Substitutions in a minibinder against UPF0250 protein HMPREF1052_1112

The starting design was a 65-residue minibinder that lay across both helices and strands of its target, the Pasteurellaceae UPF0250 protein HMPREF1052_1112.

Target sequence: MATEQDFEKLKEVMEFPAKMTFKVAGINREGLAADLVAVVQQYLKGDYTPRETKSSKGTYNSVSIDIVAENFDQVETLYKELAKVDGVKLVI

Starting design: SLAEYLQFFYIKEENGPVLVPPTREGYDRVMRYIEKNFGKDESDPFDRELRETKRRILEAWEALQ

The predicted pose of the binder on its target:
């Protein structure tokens, strides 16, 4: 079970601004990457070029988005909001 | 930098997204989730990418400890 103490250690070692890549694995559907970029842009204005890697059978897509986070709250918010997008199974 | 490898994990469970902490136990839970829900085909670029990402995150976490 995740606790706030588990995340306090991470906060102590992260320095901002921080270059990060969000990697989102989900169902391969029309608009997945665009929906994920829209979430990122809602919290961090900018131009984003998502990188996509589809599974061989076409069932899944991995979408990677590079960002520069200004603080830990942005990181936490983006993980939560990206995970809510329809079709998402994993955010790392 | 080390920061680009220190990431949270969210996995989609039956009752919605679950935040998994960046701990060894959390890493193991995500590994099991990936093995259960995705393939293990070395010729599949999607499968390779997921395994590479997992390796990088674990290495970064161990370096932090």
């Amino acid at each position: 079970m995740a606790t706030e103490q588990d995340f306090e250690k991470l906060k102590e070692v992260m320095e901002f601004p921080a270059k990060m890549t969000f990697k989102v694995a989900g169902i391969n559907r029309e608009g997945l990457a665009a929906d994920l970029v829209a979430v990122v842009q809602q919290y961090l204005k900018g131009d984003y070029t998502p990188r996509e890697t589809k599974s061989s059978k076409g069932t899944y897509n991995s979408v990677s988005i590079d960002i520069v986070a200004e603080n830990f709250d942005q990181v936490e918010t983006l993980y939560k909001e990206l995970a809510k997008v329809d079709g998402v199974k994993l955010v790392i | 930098s080390l920061a680009e490898y220190l990431q949270f994990f969210y996995i989609k469970e039956e009752n919605g997204p679950v935040l998994v902490p960046p701990t060894r136990e959390g890493y193991d839970r995500v590994m099991r989730y990936i093995e259960k829900n995705f393939g293990k085909d070395e010729s599949d670029p999607f499968d390779r990418e997921l395994r590479e990402t997992k390796r990088r995150i674990l290495e970064a976490w161990e370096a932090l400890q």

The binder's first strand made backbone hydrogen bonds with target K89 and V91, while F8, in the preceding loop, sat among the target's helices. The binder's two helices covered the target's strands. Nothing was measured in a laboratory: structures were predicted, and each effect was judged from the computed interface.

The first design carried A3V, at a loop position that grazed target M14, A18 and K19. With it in place, the binder was predicted to match the start, which remained the current lead. Valine only brushed target E15 and A18, probably burying too little surface to matter.

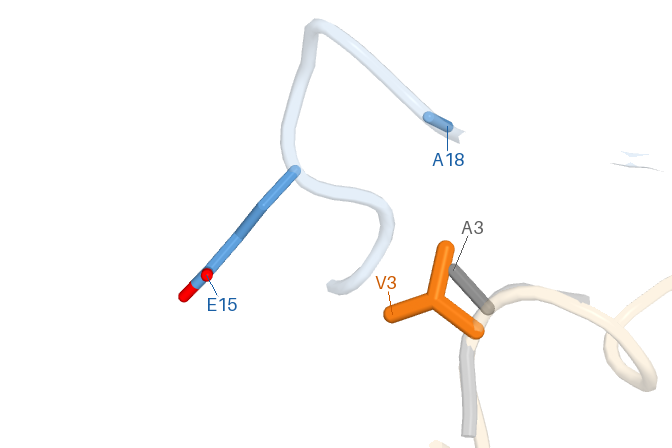
A3V near target E15 and A18, with the old side chain gray, the new one orange and target residues blue. Throughout, dashed lines are the polar contacts of just the one model drawn; a bond that most other predictions lack is treated as absent in the text.

F38Y added a hydroxyl to a first-helix ring that rested against target Y60 and K89. Against the current lead, the computed outcome was negative for binding. No reliable pose emerged, so a poorly accommodated hydroxyl was only a possible explanation.

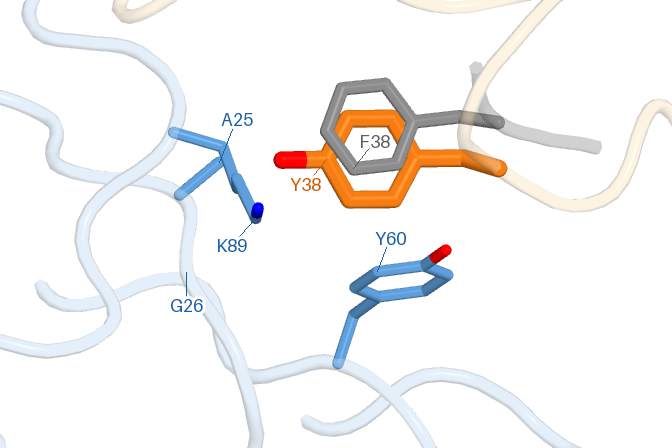
F38Y with target A25, G26, Y60 and K89.

E4F replaced a loop glutamate that just reached target K19. When it was applied, binding was expected to persist about unchanged. Phenylalanine likewise only skimmed that lysine, apparently finding no pocket, and binder Q7 lost its hydrogen bond to the backbone of target T21.

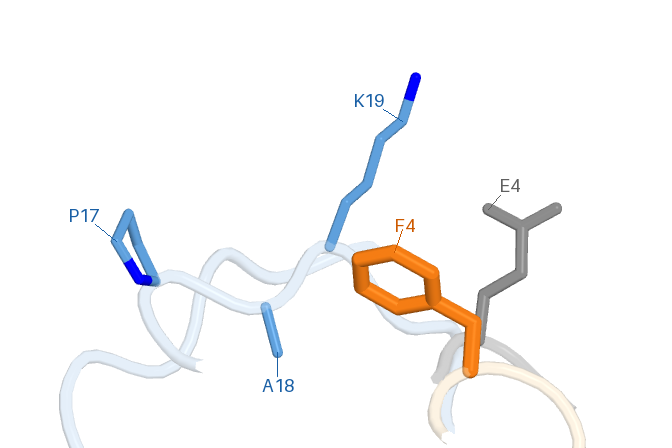
E4F with target P17, A18 and K19.

Q7K/K12G changed that loop glutamine, which also lay against target Y79 and I92, and a strand lysine whose backbone paired with target K89. The pair appeared to improve predicted binding and became the current lead. Binder K7 met target M14, M20 and Y79, G12 made no lasting contact, and binder E4 and I11 reached target M20 and L90, respectively. New packing may have outweighed the lost hydrogen bonds, but neither substitution could be credited alone.

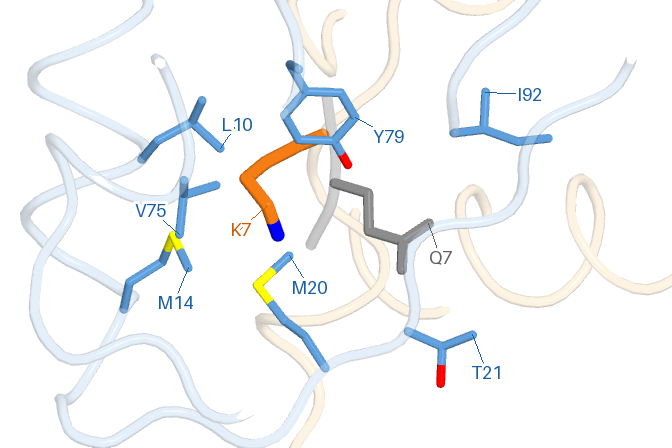
Q7K with target M14, M20, T21, Y79 and I92.

S1T/R29K/T53S combined two positions lacking stable target contacts with a second-helix threonine that leaned on target K23 and I92. With these in place, the binder underperformed the current lead in the prediction. Serine scarcely reached either partner, suggesting that threonine's methyl group was useful, although the other substitutions could have contributed.

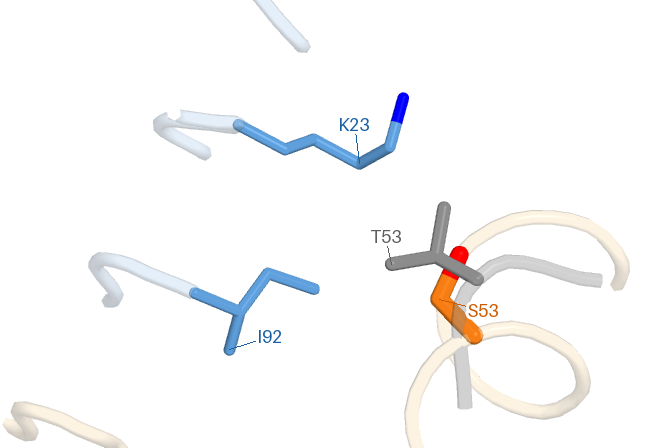
Binder T53S with target K23 and I92.

T23K placed a positive charge where a loop threonine lightly touched target D6. The computed effect on binding was negative. Lysine formed a salt bridge with that aspartate, while contacts elsewhere were both gained and lost. An exposed salt bridge may not have repaid the cost of ordering and desolvating a flexible side chain.

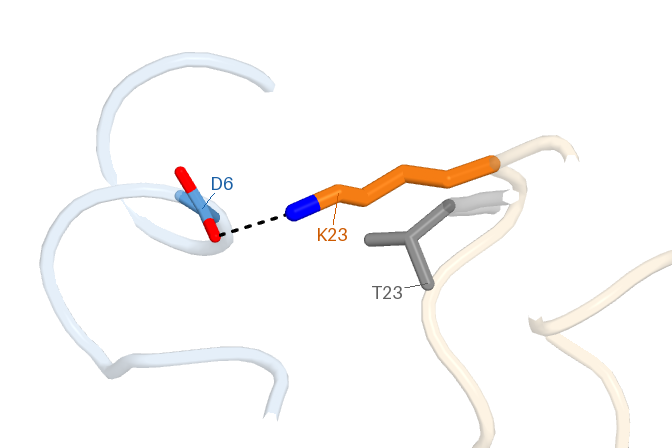
Binder T23K with target D6.

K7W exchanged the lysine lying against target M14, M20 and Y79 for a bulky aromatic residue. Once it was applied, binding was expected to stay much the same, and lysine was kept. Tryptophan settled against target I92 instead, suggesting that this loop position could trade one surface for another.

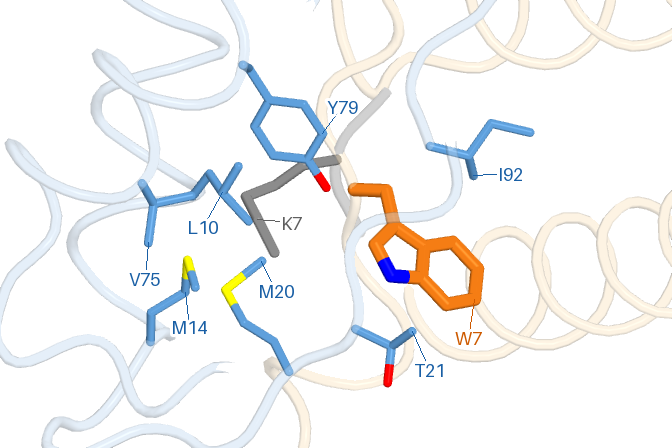
K7W with target M14, M20, Y79 and I92.

P45I/I57D altered the second helix, where the proline touched target T53 and the isoleucine had no steady partner on the target. The pair appeared to impair modelled binding. The pose shifted, binder I45 met target S55 and S62, and binder D44 lost its packing against target S55. Either removing a rigid proline or introducing aspartate, a poor helix former, could have unsettled this helix.

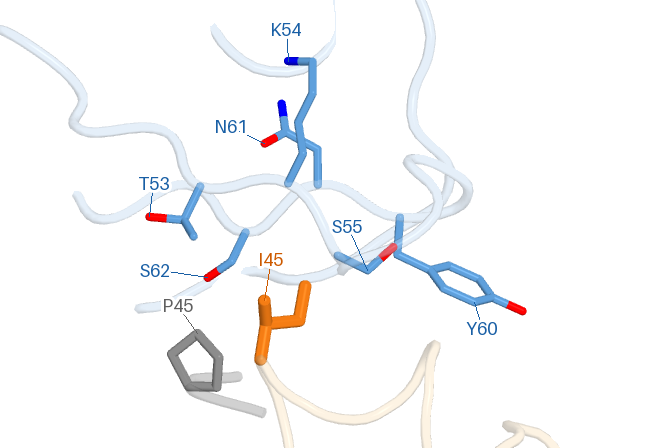
P45I with target T53, S55 and S62, the old binder overlaid on the new pose.

F46S removed a second-helix ring that spanned target A25, S55, Y60, N61 and S62. With serine in place, the binder was predicted to fall far below the current lead. Its pose was uncertain, but a small polar side chain probably could not cover the broad patch that phenylalanine had occupied.

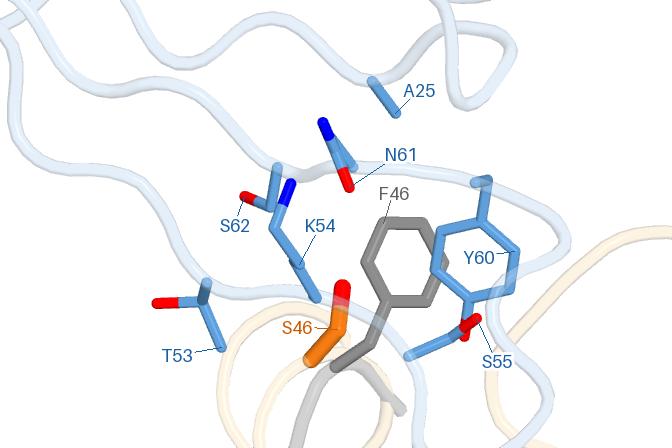
F46S with target A25, S55, Y60, N61 and S62.

G12V gave a side chain to the first-strand glycine, which had no persistent target contact. The computed outcome was positive for binding, and this design became the current lead. Valine nestled against target V88 and K89 and restored the backbone hydrogen bond with the latter. Beta-branched residues favor extended backbones, so valine probably steadied the strand while adding packing.

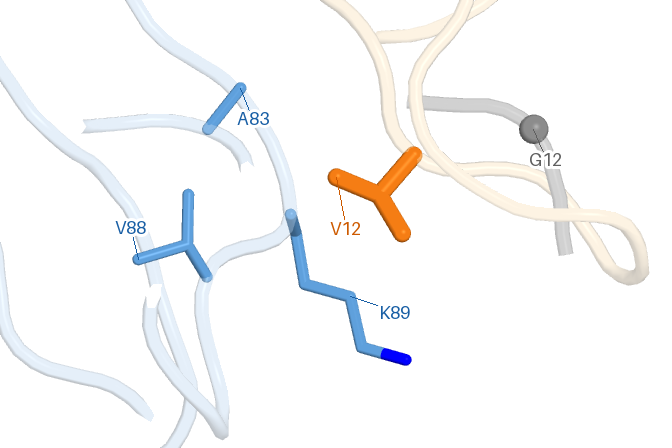
G12V with target A83, V88 and K89.

Y33R replaced a first-helix tyrosine that lay along target K89 and hydrogen-bonded to its backbone. When it was applied, binding was expected to weaken greatly. Arginine only grazed target K89 and L90, and binder Y10 lost its backbone pairing with target V91. The ring may have braced the neighboring strand, and a positive charge probably sat poorly beside the target's lysine.

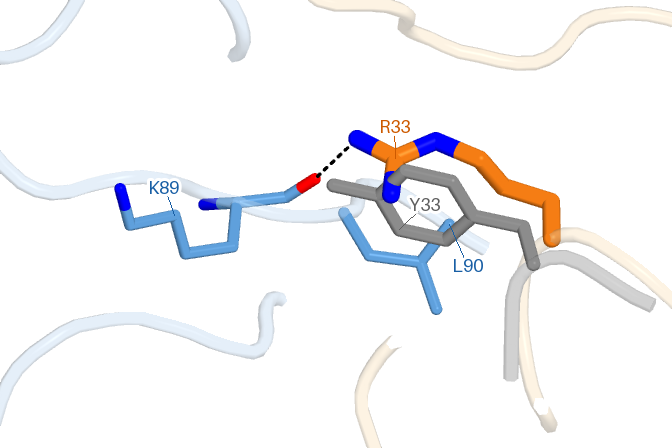
Y33R with target K89 and L90.

F8I/P17A/L19K changed the phenylalanine enclosed by target F7, L10, F72, V75, E76 and Y79, a second-strand proline on target A83 and K84, and a leucine on target F7. Together they appeared to impair predicted binding. Isoleucine kept only target F7, F72 and Y79, and alanine hardly reached target A83. Lost packing plausibly outweighed a new backbone hydrogen bond to target Y79 and the lysine's salt bridge with target E76.

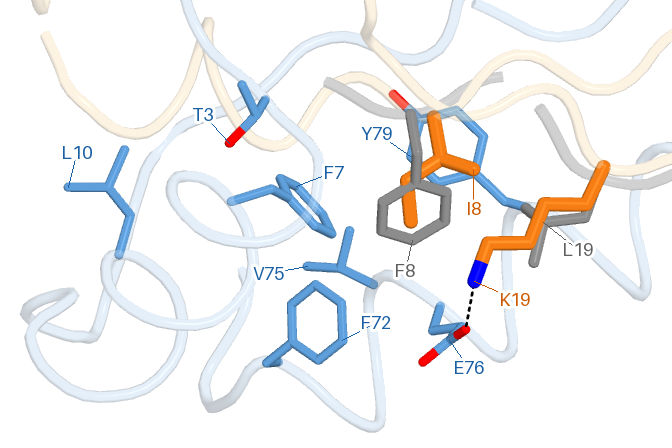
F8I/L19K with target F7, L10, F72, E76 and Y79.

L6E/F8Y/E49F altered the same phenylalanine, a loop leucine on target L10 and V13, and a second-helix glutamate that formed a salt bridge with target K23 and hydrogen bonds with target T53 and S62. With these in place, the binder roughly matched the current lead in the prediction and was not carried forward. In a shifted pose, binder E6 had no stable partner, tyrosine met target D6, F7 and L10, and the new phenylalanine covered target A25, S62 and I92. Gains and losses may have cancelled.

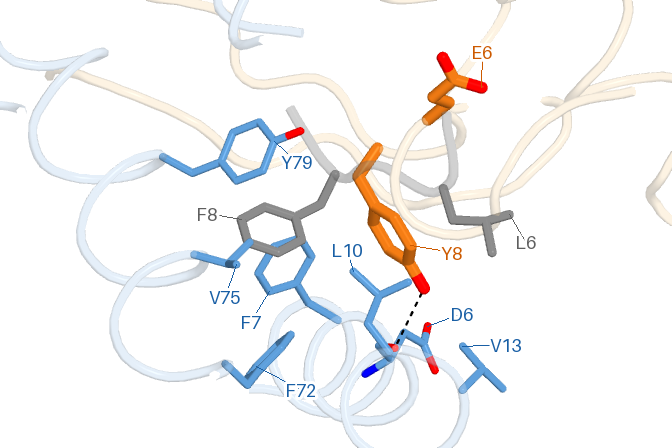
L6E/F8Y with target D6, F7, L10 and V13.

Y10E/L19P/K54A replaced a first-strand tyrosine against target Y79, K80, A83 and V91, the leucine on target F7, and a second-helix lysine without a regular target partner. The computed outcome was strongly positive for binding, making this the current lead. Glutamate retained target Y79 and K80 and the backbone bond to target V91, proline stayed on target F7, and alanine brushed target I92. Binder F8 regained a backbone hydrogen bond to target Y79, and binder V12 and F38 reached target A83 and A25, respectively. A negative charge near target K80 may have helped, but the contacts did not clearly explain so large a gain or single out a substitution.

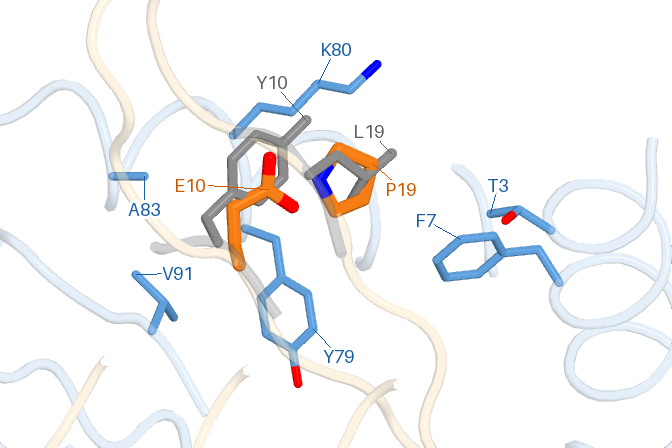
Y10E/L19P with target F7, Y79, K80, A83 and V91.

V12I/Y33F enlarged the valine against target A83 and K89 and removed the hydroxyl from the tyrosine bonded to that lysine's backbone. When both were applied, binding was expected to hold about level, so the current lead stood. Isoleucine kept the strand pairing and added target V88, while phenylalanine stayed on target K89 without the hydrogen bond. The ring seemed more important than its hydroxyl, unless isoleucine masked a loss.

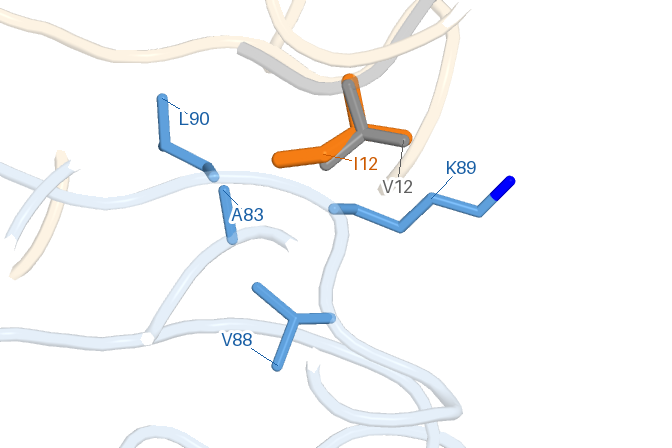
V12I with target A83, V88, K89 and L90.

E10Q/P21H neutralized the glutamate beside target Y79 and K80 and replaced a loop proline on target T3, D6 and F7. The pair appeared to impair modelled binding. Glutamine kept its backbone pairing but lost target K80, histidine met target A2 and D6, and binder F8 slipped off target F72 and E76. Either lost charge attraction or a poorer fit in the loop could have been responsible.

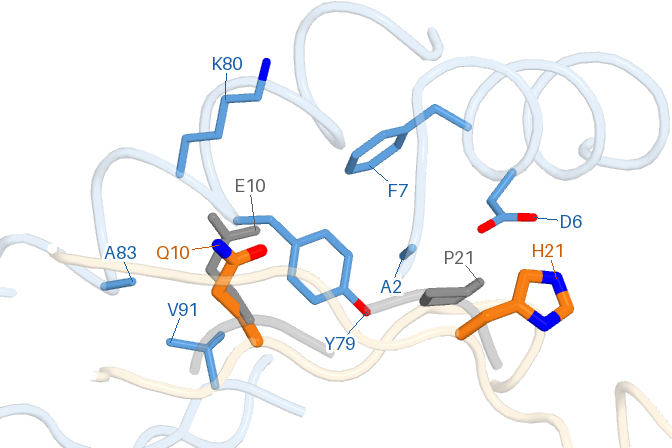
E10Q/P21H with target A2, D6, F7, Y79, K80 and V91.

The best design overall carried Q7K/Y10E/K12V/L19P/K54A and was predicted to bind far better than the start, with a confidently modelled interface.

Final design: SLAEYLKFFEIVEENGPVPVPPTREGYDRVMRYIEKNFGKDESDPFDRELRETARRILEAWEALQ

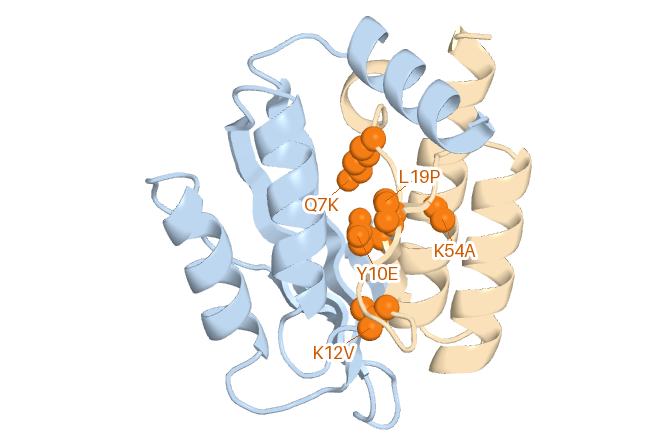
The final complex, with the target pale blue, the binder pale orange and side chains differing from the start as orange spheres.

The predictions favored aromatic anchors: binder F46 over the target's strands, F38 against target Y60 and K89, tyrosine or phenylalanine at binder position 33, and probably binder F8 among the target's helices. They also favored a binder strand paired with target K89 and V91, with valine or isoleucine at its position 12. Binder E10, P19 and A54 were favored as a group, and the second helix supplied further packing against target I92 through binder L50, T53 and I57.

Binder positions 3, 4 and 7 tolerated the larger hydrophobic residues tried, without predicted benefit. The predictions argued against serine at binder position 46, arginine at 33, tyrosine at 38 and lysine at 23. Designs that added a salt bridge ranked lower, so the safer course appeared to be preserving close nonpolar packing and supporting the paired strand.